The target is the thioredoxin-like protein YtpP from Candidatus Izimaplasma.

Target sequence: MNLKKLKNLKEFYDVVETEEKVVIYFSTTFCPDCVILNPYLRVLEKDFRDYNFYGCNRDRFIDLAKHLEIYGVPSFLVFEKGEETGRLVNKLRKSYIEVKTFIDSTITK

Starting minibinder: QPHLSIREMVEVVRIVRAGSSYREYDRLFDRVNNARSDAEWDRRLAELERFGRRVLRRYYRRNGPSGFPLAR

Predicted complex (target, then binder):
């Protein structure tokens, strides 16, 4: 149902270092734009089967989000082999196709 | 003191996992994760970053001028 969760700073660094392809989705519990997007996260996982998708609740783990400079939700970070290959960070609503297009754009690098 | 970048911290993790420093790395992260205020979190993060700088400095002295691998 829900994505695997990142809960702290150590887990974040362990995941991005040890896993080759990672997407991190930032949301909050009371986020209408996140609620609209949530059903499509499963579709995105299928679109990008070689990526491991993680979720992080920005408000519950505000220190991690502050460290990563996540100033709005829904937002996404993408990592490959420990390197950040892209970020889509703002408070605006995002459609499935916008997120898919963003992630696709990080792969051609 | 400037903060370590995400790239630098990932490199620290890579180095400590390959070596024998994982227990100190683990302990320092546990301290950050158990901080109970913003001020305590900042102080404990600074301790972790000092450790990270020592790891990076030692690594680069041994392995030459390659710089931060993730930045290349």
């Amino acid at each position: 149902m829900n994505l695997k969760k990142l809960k702290n700073l150590k887990e974040f660094y362990d995941v991005v270092e040890t896993e080759e392809k990672v997407v991190i989705y930032f949301s909050t519990t009371f986020c209408p734009d996140c609620v609209i997007l949530n059903p499509y996260l499963r579709v995105l996982e299928k679109d990008f089967r070689d990526y491991n998708f993680y979720g992080c609740n920005r408000d519950r783990f505000i220190d991690l989000a502050k460290h990563l400079e996540i100033y709005g939700v829904p937002s996404f970070l993408v990592f490959e082999k420990g390197e950040e290959t892209g970020r889509l960070v703002n408070k605006l609503r995002k459609s499935y196709i916008e997120v898919k297009t963003f992630i696709d754009s990080t792969i051609t690098k | 003191q400037p903060h370590l970048s995400i790239r630098e911290m990932v490199e620290v993790v890579r180095i400590v996992r390959a070596g024998s420093s994982y227990r100190e790395y683990d302990r320092l992260f546990d301290r950050v994760n158990n901080a109970r205020s913003d001020a305590e979190w900042d102080r404990r993060l600074a301790e972790l970053e000092r450790f990270g700088r020592r790891v990076l400095r030692r690594y680069y002295r041994r392995n030459g001028p390659s710089g931060f691998p993730l930045a290349r």

Every structure and outcome here is a computed prediction, untested by experiment.

## Step 1: Position 29

Problem: After p.Phe29His, in the binder's second helix, does predicted binding go down?

Solution: Yes, it goes down. Neither version has a reliable placement on the target, so contacts cannot tell us why. The starting sequence remains the working design.

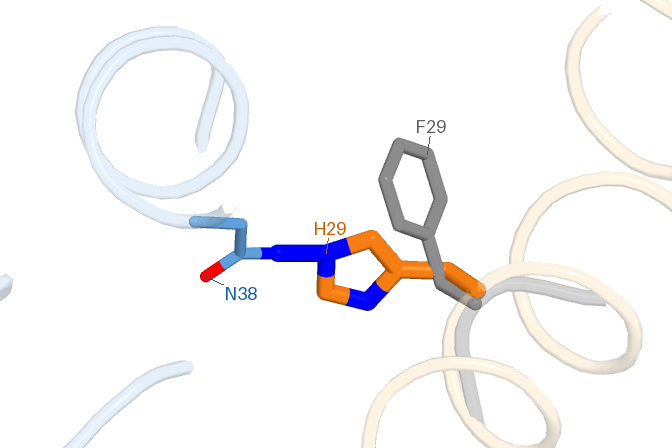
Mutation p.Phe29His near target Asn38, with the old binder laid onto the new pose, the old side chain gray, the new one orange and target residues blue. Here and below, any dashes link polar atoms that lie close in one sampled model; a bond that most other predictions lack is treated as absent in the text.

## Step 2: Position 42

Problem: Compared with the working design, does p.Asp42Tyr improve predicted binding?

Solution: No, it is on a par. An aromatic ring replaces an acid in the binder's third helix, but the placement stays uncertain. We keep Asp42.

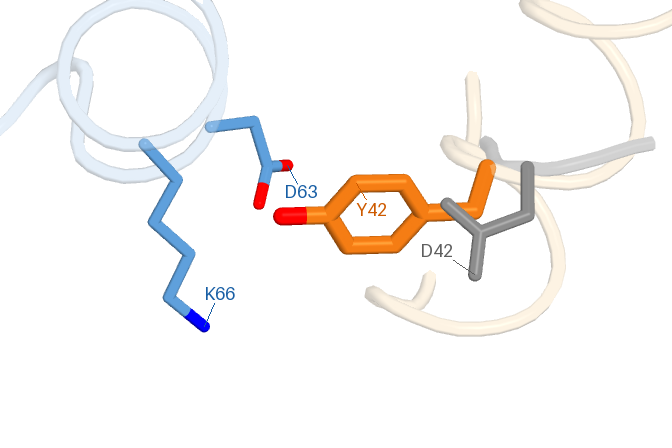
Mutation p.Asp42Tyr with target Asp63 and Lys66.

## Step 3: Position 25

Problem: Is p.Tyr25Leu likely to strengthen binding?

Solution: Yes, likely, and it enters the working design. The binder now settles on the target, although Leu25, in the second helix, makes no consistent contact with it. The benefit may be indirect, with the smaller side chain letting the helices sit better.

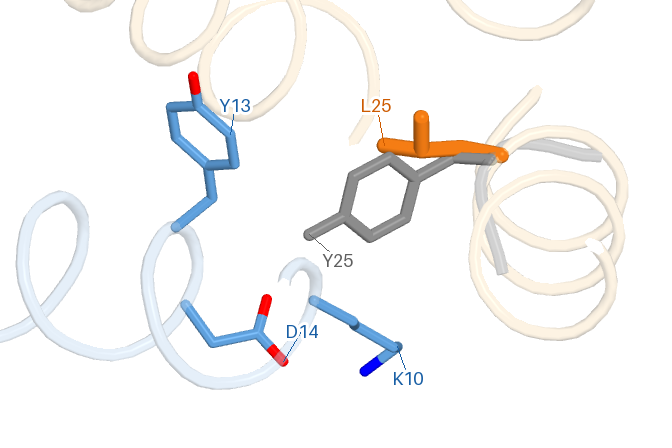
Mutation p.Tyr25Leu with target Lys10, Tyr13 and Asp14.

## Step 4: Positions 22 and 45

Problem: Does p.Tyr22Phe + p.Leu45Phe cost us any predicted binding?

Solution: Yes, a great deal, and we drop the pair. Binder Tyr22, in the second helix, has no regular target partner, while Leu45, in the third, grazes target Leu9 and His67. The variant has no dependable pose. Either the lost hydroxyl or the added bulk could be responsible.

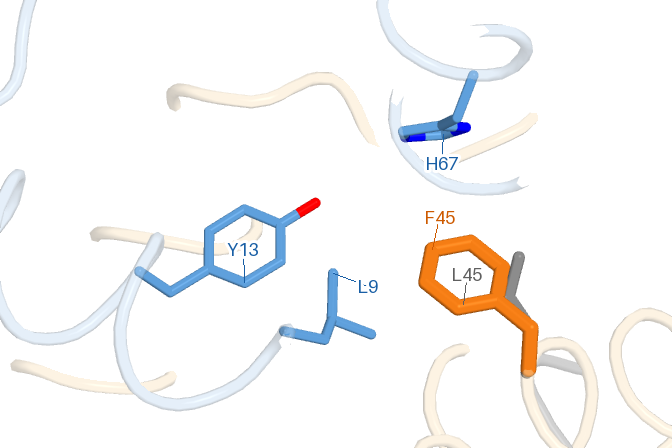
Mutation p.Leu45Phe with target Leu9, Tyr13 and His67.

## Step 5: Position 7

Problem: How would you summarise the predicted consequence of p.Arg7His?

Solution: Reduced binding, so Arg7 stays. From the binder's first helix it forms a salt bridge with Glu83 on a target strand. Histidine is shorter and mostly uncharged, which may explain why the placement becomes uncertain.

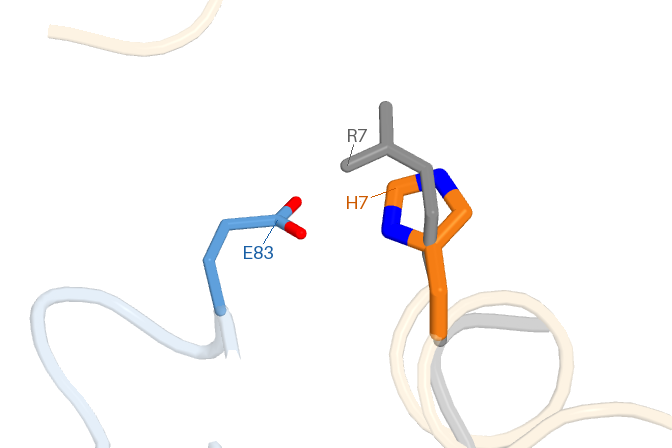
Mutation p.Arg7His with target Glu83.

## Step 6: Positions 9 and 38

Problem: What does p.Met9Arg + p.Asp38Gln do to predicted affinity?

Solution: It reduces it sharply, and neither mutation is kept. Binder Met9, in the first helix, rests on target Tyr13, while Asp38, in the third, lies near the similarly charged target Asp63. The variant finds no clear position. Putting a charge into a hydrophobic contact might outweigh any relief of repulsion, but we cannot separate the effects.

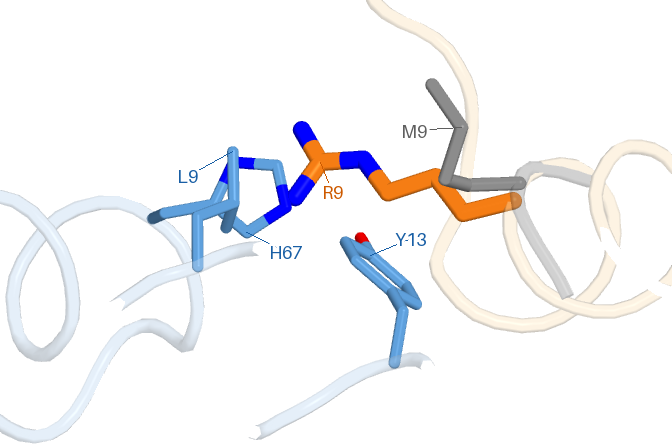
Mutation p.Met9Arg with target Leu9, Tyr13 and His67, the variant laid onto the earlier pose.

## Step 7: Position 14

Problem: After p.Arg14Thr, is binding expected to fall?

Solution: Yes, steeply. Arg14, in the binder's first helix, lies against target Glu17, forms a salt bridge with it, and hydrogen-bonds to the backbone of target Lys81. Threonine lacks both the reach and the charge, a plausible reason why no reliable pose remains. We keep arginine.

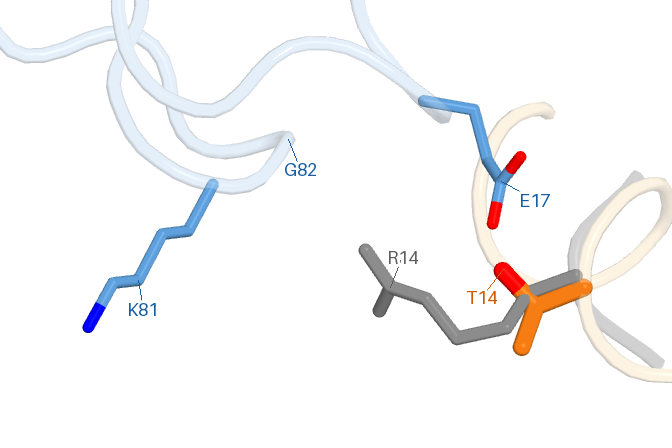
Mutation p.Arg14Thr with target Glu17, Lys81 and Gly82, the variant laid onto the earlier pose.

## Step 8: Position 29

Problem: Does p.Phe29Met improve on the working design's predicted binding?

Solution: No, it declines greatly. In the working design, binder Phe29 nestles against Leu9, Lys10 and Tyr13 on a target helix. With methionine the placement is uncertain, suggesting that a flexible hydrophobic chain cannot stand in for the flat ring. Phe29 stays.

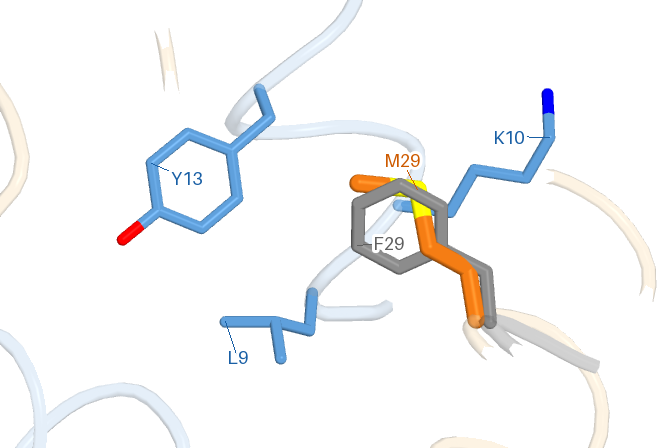
Mutation p.Phe29Met with target Leu9, Lys10 and Tyr13, the variant laid onto the earlier pose.

## Step 9: Position 29

Problem: Is p.Phe29Lys likely to strengthen binding?

Solution: No, it probably weakens it severely, and we discard it. The binder again fails to settle. Lysine gives up the ring that covers target Leu9 and Tyr13, and would presumably bring a positive charge close to target Lys10.

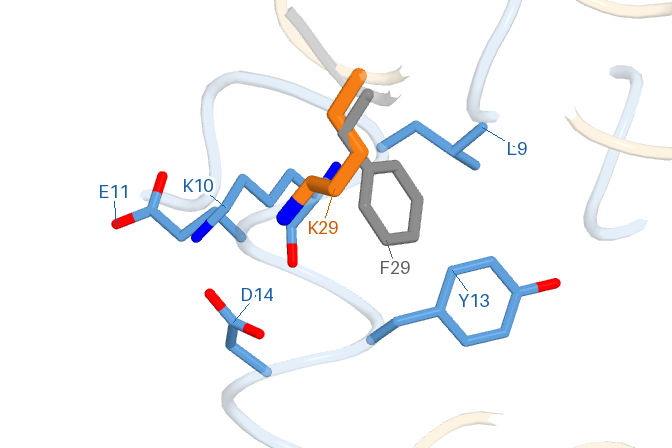
Mutation p.Phe29Lys with target Leu9, Lys10 and Tyr13, the variant laid onto the earlier pose.

## Step 10: Position 29

Problem: Is there a predicted cost to p.Phe29Tyr?

Solution: Yes, a heavy one, so we retain Phe29. Tyrosine preserves the ring and adds only a hydroxyl, yet the pose becomes unreliable. Taken with histidine, methionine and lysine, this suggests that the patch at target Leu9, Lys10 and Tyr13 needs a closely fitting, nonpolar ring.

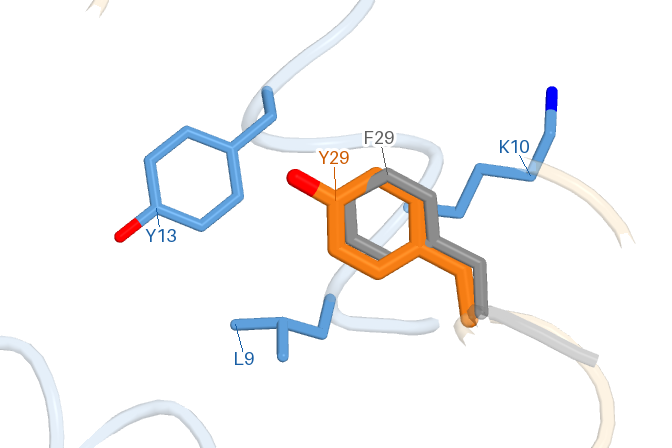
Mutation p.Phe29Tyr with target Leu9, Lys10 and Tyr13, the variant laid onto the earlier pose.

## Step 11: Positions 13 and 33

Problem: What is predicted for p.Val13His + p.Asn33Leu?

Solution: Greatly reduced binding, and the pair is dropped. Binder Val13, in the first helix, leans on target Glu17. Asn33, in the second, touches target Asn8 and hydrogen-bonds to the backbone of Leu9. Leucine's side chain cannot make that bond, but histidine may share the blame for the loss of a clear pose.

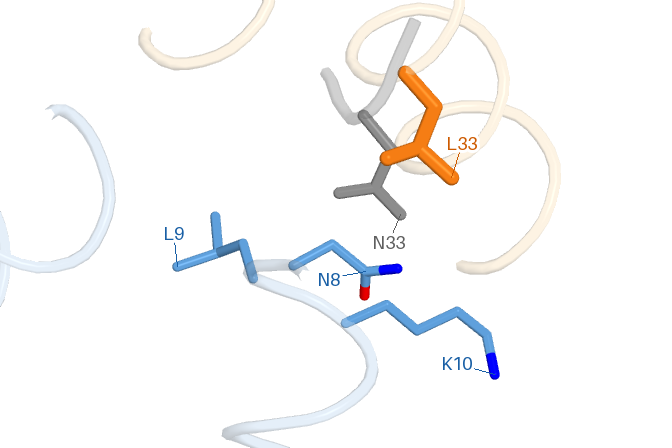
Mutation p.Asn33Leu with target Asn8, Leu9 and Lys10, the variant laid onto the earlier pose.

## Step 12: Positions 9 and 45

Problem: What happens to modelled affinity with p.Met9Lys + p.Leu45Asp?

Solution: It drops sharply, and we keep neither mutation. Charges replace the binder's hydrophobic side chains beside target Tyr13 and near target Leu9 and His67, and the placement becomes doubtful. Burying either charge could be costly, though the pair cannot show which matters more.

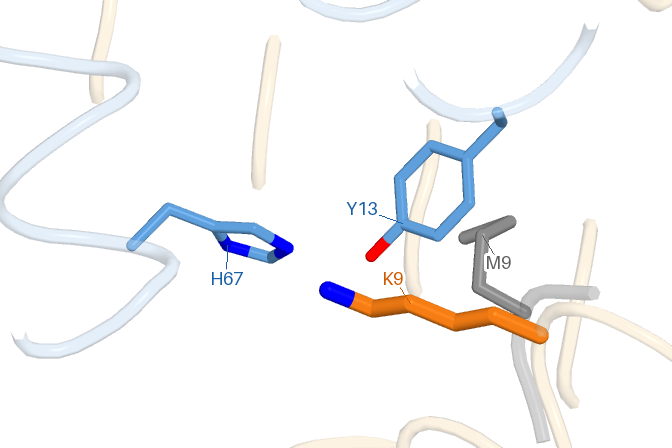
Mutation p.Met9Lys with target Tyr13 and His67, the variant laid onto the earlier pose.

## Step 13: Position 7

Problem: Does predicted binding go down after p.Arg7Tyr?

Solution: Yes, a long way. Tyrosine cannot reproduce the salt bridge to target Glu83, and the binder has no settled position. Together with the histidine result, this points to a need for a long, positive side chain. Arg7 remains.

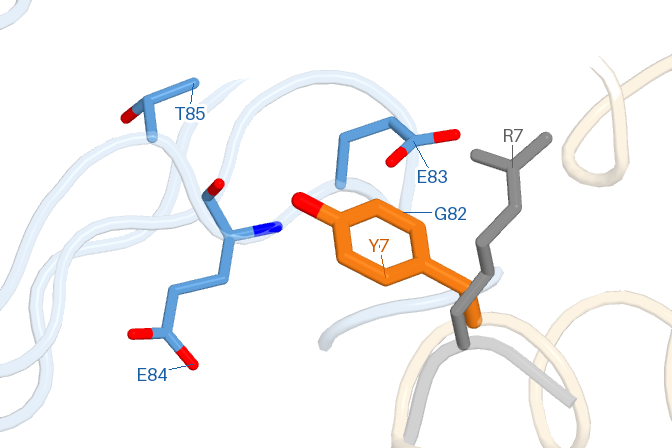
Mutation p.Arg7Tyr with target Gly82, Glu83 and Glu84, the variant laid onto the earlier pose.

## Step 14: Position 41

Problem: Against the working design, does p.Trp41Gln improve modelled binding?

Solution: No, it declines steeply. Trp41, in the binder's third helix, presses against Asp63 on a target helix, whereas the glutamine variant cannot be placed reliably. The broad indole ring probably supplies packing that a smaller amide cannot. We keep tryptophan.

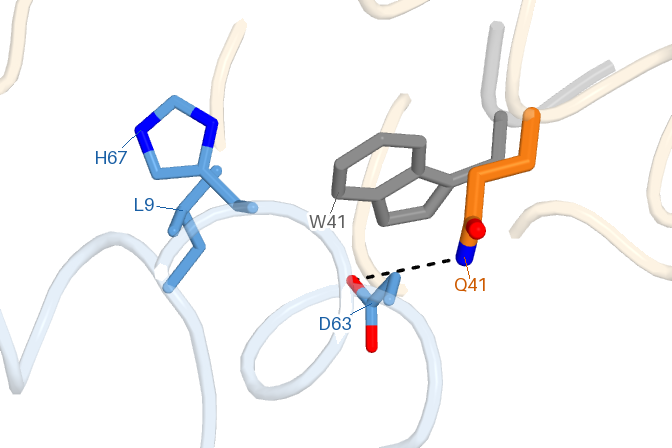
Mutation p.Trp41Gln with target Leu9, Asp63 and His67.

## Step 15: Position 45

Problem: Should we expect p.Leu45His to strengthen binding?

Solution: No, it probably weakens it, and Leu45 stays. Where leucine only brushes target Leu9 and His67, histidine sits against His67. Binder Trp41 also reaches His67, and Asp38 gains a salt bridge to target Lys66, but binder Val10 loses touch with target Tyr13. Perhaps the third helix gains at the expense of the first: new contacts need not make a better interface.

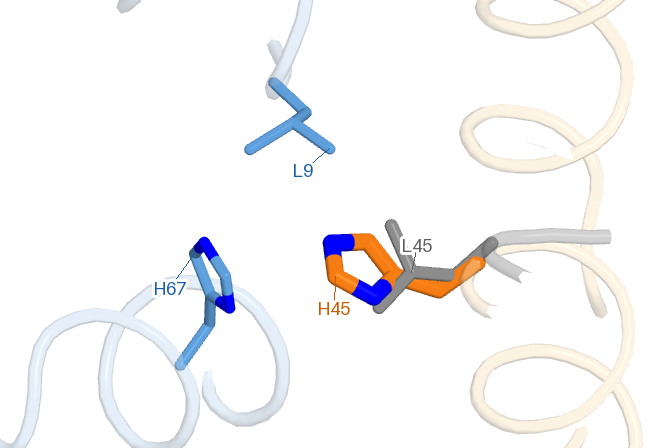
Mutation p.Leu45His with target Leu9 and His67.

## Step 16: Position 38

Problem: Does p.Asp38Ser cost us anything in predicted binding?

Solution: No, it brings a large gain and joins the working design. Binder Asp38 puts a negative charge beside target Asp63, whereas serine hydrogen-bonds to that acid. Binder Trp41 also comes to rest on target His67. Trading repulsion for a hydrogen bond is the likely explanation. Glutamine removed the charge too, but its effect was entangled with p.Met9Arg.

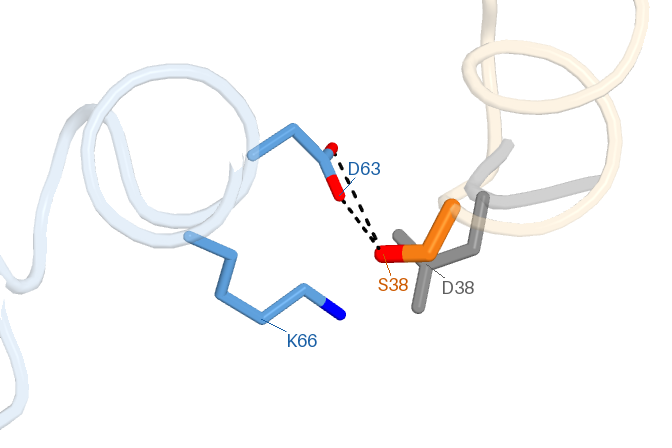
Mutation p.Asp38Ser with target Asp63 and Lys66.

## Step 17: Positions 6 and 32

Problem: How would you sum up the prediction for p.Ile6Val + p.Val32Leu?

Solution: Much reduced binding, so both are discarded. Ile6, in the binder's first helix, fits against target Phe12, Leu68 and Phe79. Valine keeps the phenylalanines but exchanges Leu68 for Tyr13. In the second helix, Leu32 touches target Leu9 just as Val32 does, while binder Val10 loses target Tyr13 and Gly82. An underfilled hydrophobic pocket or crowding at position 32 could each shift the binder.

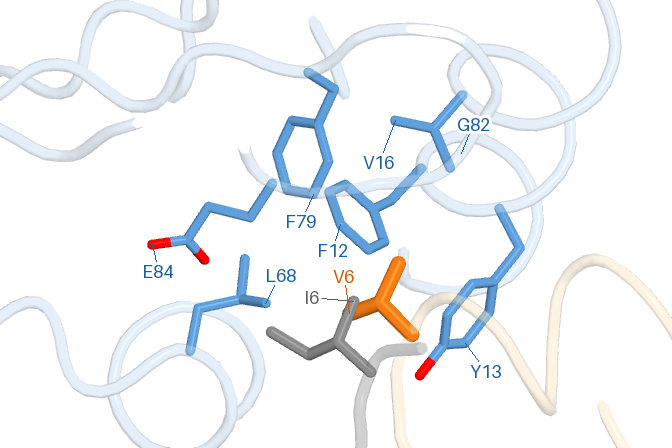
Mutation p.Ile6Val with target Phe12, Tyr13, Leu68 and Phe79.

## Step 18: Positions 16 and 33

Problem: What does p.Val16Ala + p.Asn33Asp do to computed affinity?

Solution: It raises it, and both mutations enter the working design. Position 16, in the binder's first helix, has no lasting target contact either way. Asp33 keeps the asparagine's contact with target Asn8 and its hydrogen bond to the Leu9 backbone, while adding packing on Leu9 and a bond to the Lys10 backbone. A carboxylate suits the exposed backbone NH groups at the start of a helix, but alanine may contribute too.

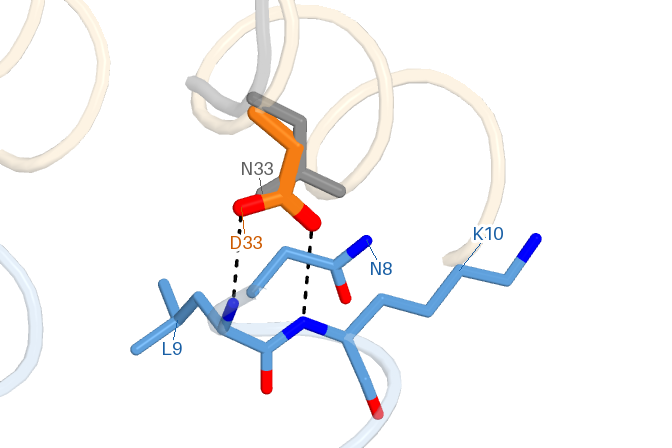
Mutation p.Asn33Asp with target Asn8, Leu9 and Lys10.

## Step 19: Positions 13 and 60

Problem: After p.Val13Leu + p.Tyr60Arg, is binding predicted to go down?

Solution: No, it stays level, and the working design is unchanged. Binder Leu13 keeps valine's contact with target Glu17 and also reaches Tyr13. Position 60, in the third helix, has no persistent target contact before or after. The extra packing brings no evident benefit in this combination.

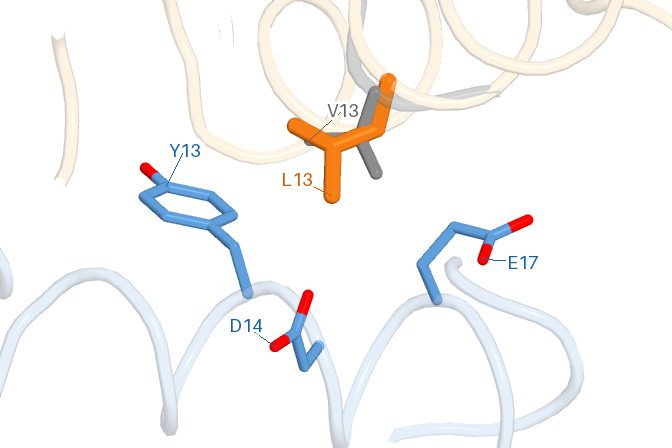
Mutation p.Val13Leu with target Tyr13, Asp14 and Glu17.

## What the target wants

The best design overall carries p.Val16Ala + p.Tyr25Leu + p.Asn33Asp + p.Asp38Ser. It is predicted to bind far better than the start, with a confidently modelled interface.

Final sequence: QPHLSIREMVEVVRIARAGSSYRELDRLFDRVDNARSSAEWDRRLAELERFGRRVLRRYYRRNGPSGFPLAR

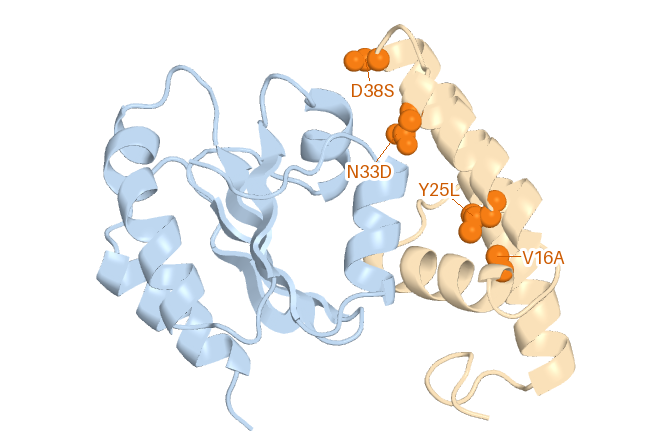
The final complex, with the target pale blue, the binder pale orange and side chains that differ from the start as orange spheres.

The predictions favor a hydrophobic centre. Binder Phe29 covers target Leu9, Lys10 and Tyr13, and Trp41 meets target Leu9, Asp63 and His67. Binder Ile6 sits against target Phe12, Leu68 and Phe79, while binder Met9, Val10 and Val32 add packing around target Tyr13 and Leu9. Leucine is preferred to tyrosine at binder position 25, apparently indirectly.

Around this centre, they favor matched polar groups. Binder Arg7, Arg14 and Arg17 pair with target Glu83, Glu17 and Asp14, and binder Asp30 pairs with target Lys10. A small hydrogen-bond donor at binder position 38 suits target Asp63, and an acceptor at 33 suits the backbone of target Leu9 and Lys10.

The predictions argue against an acid at binder position 38, against giving up Arg7, Arg14 or Trp41, and against even close substitutes for Phe29. They also discourage histidine at 45 and, on the weaker evidence of paired mutations, charges at 9 or 45 and a shorter side chain at 6.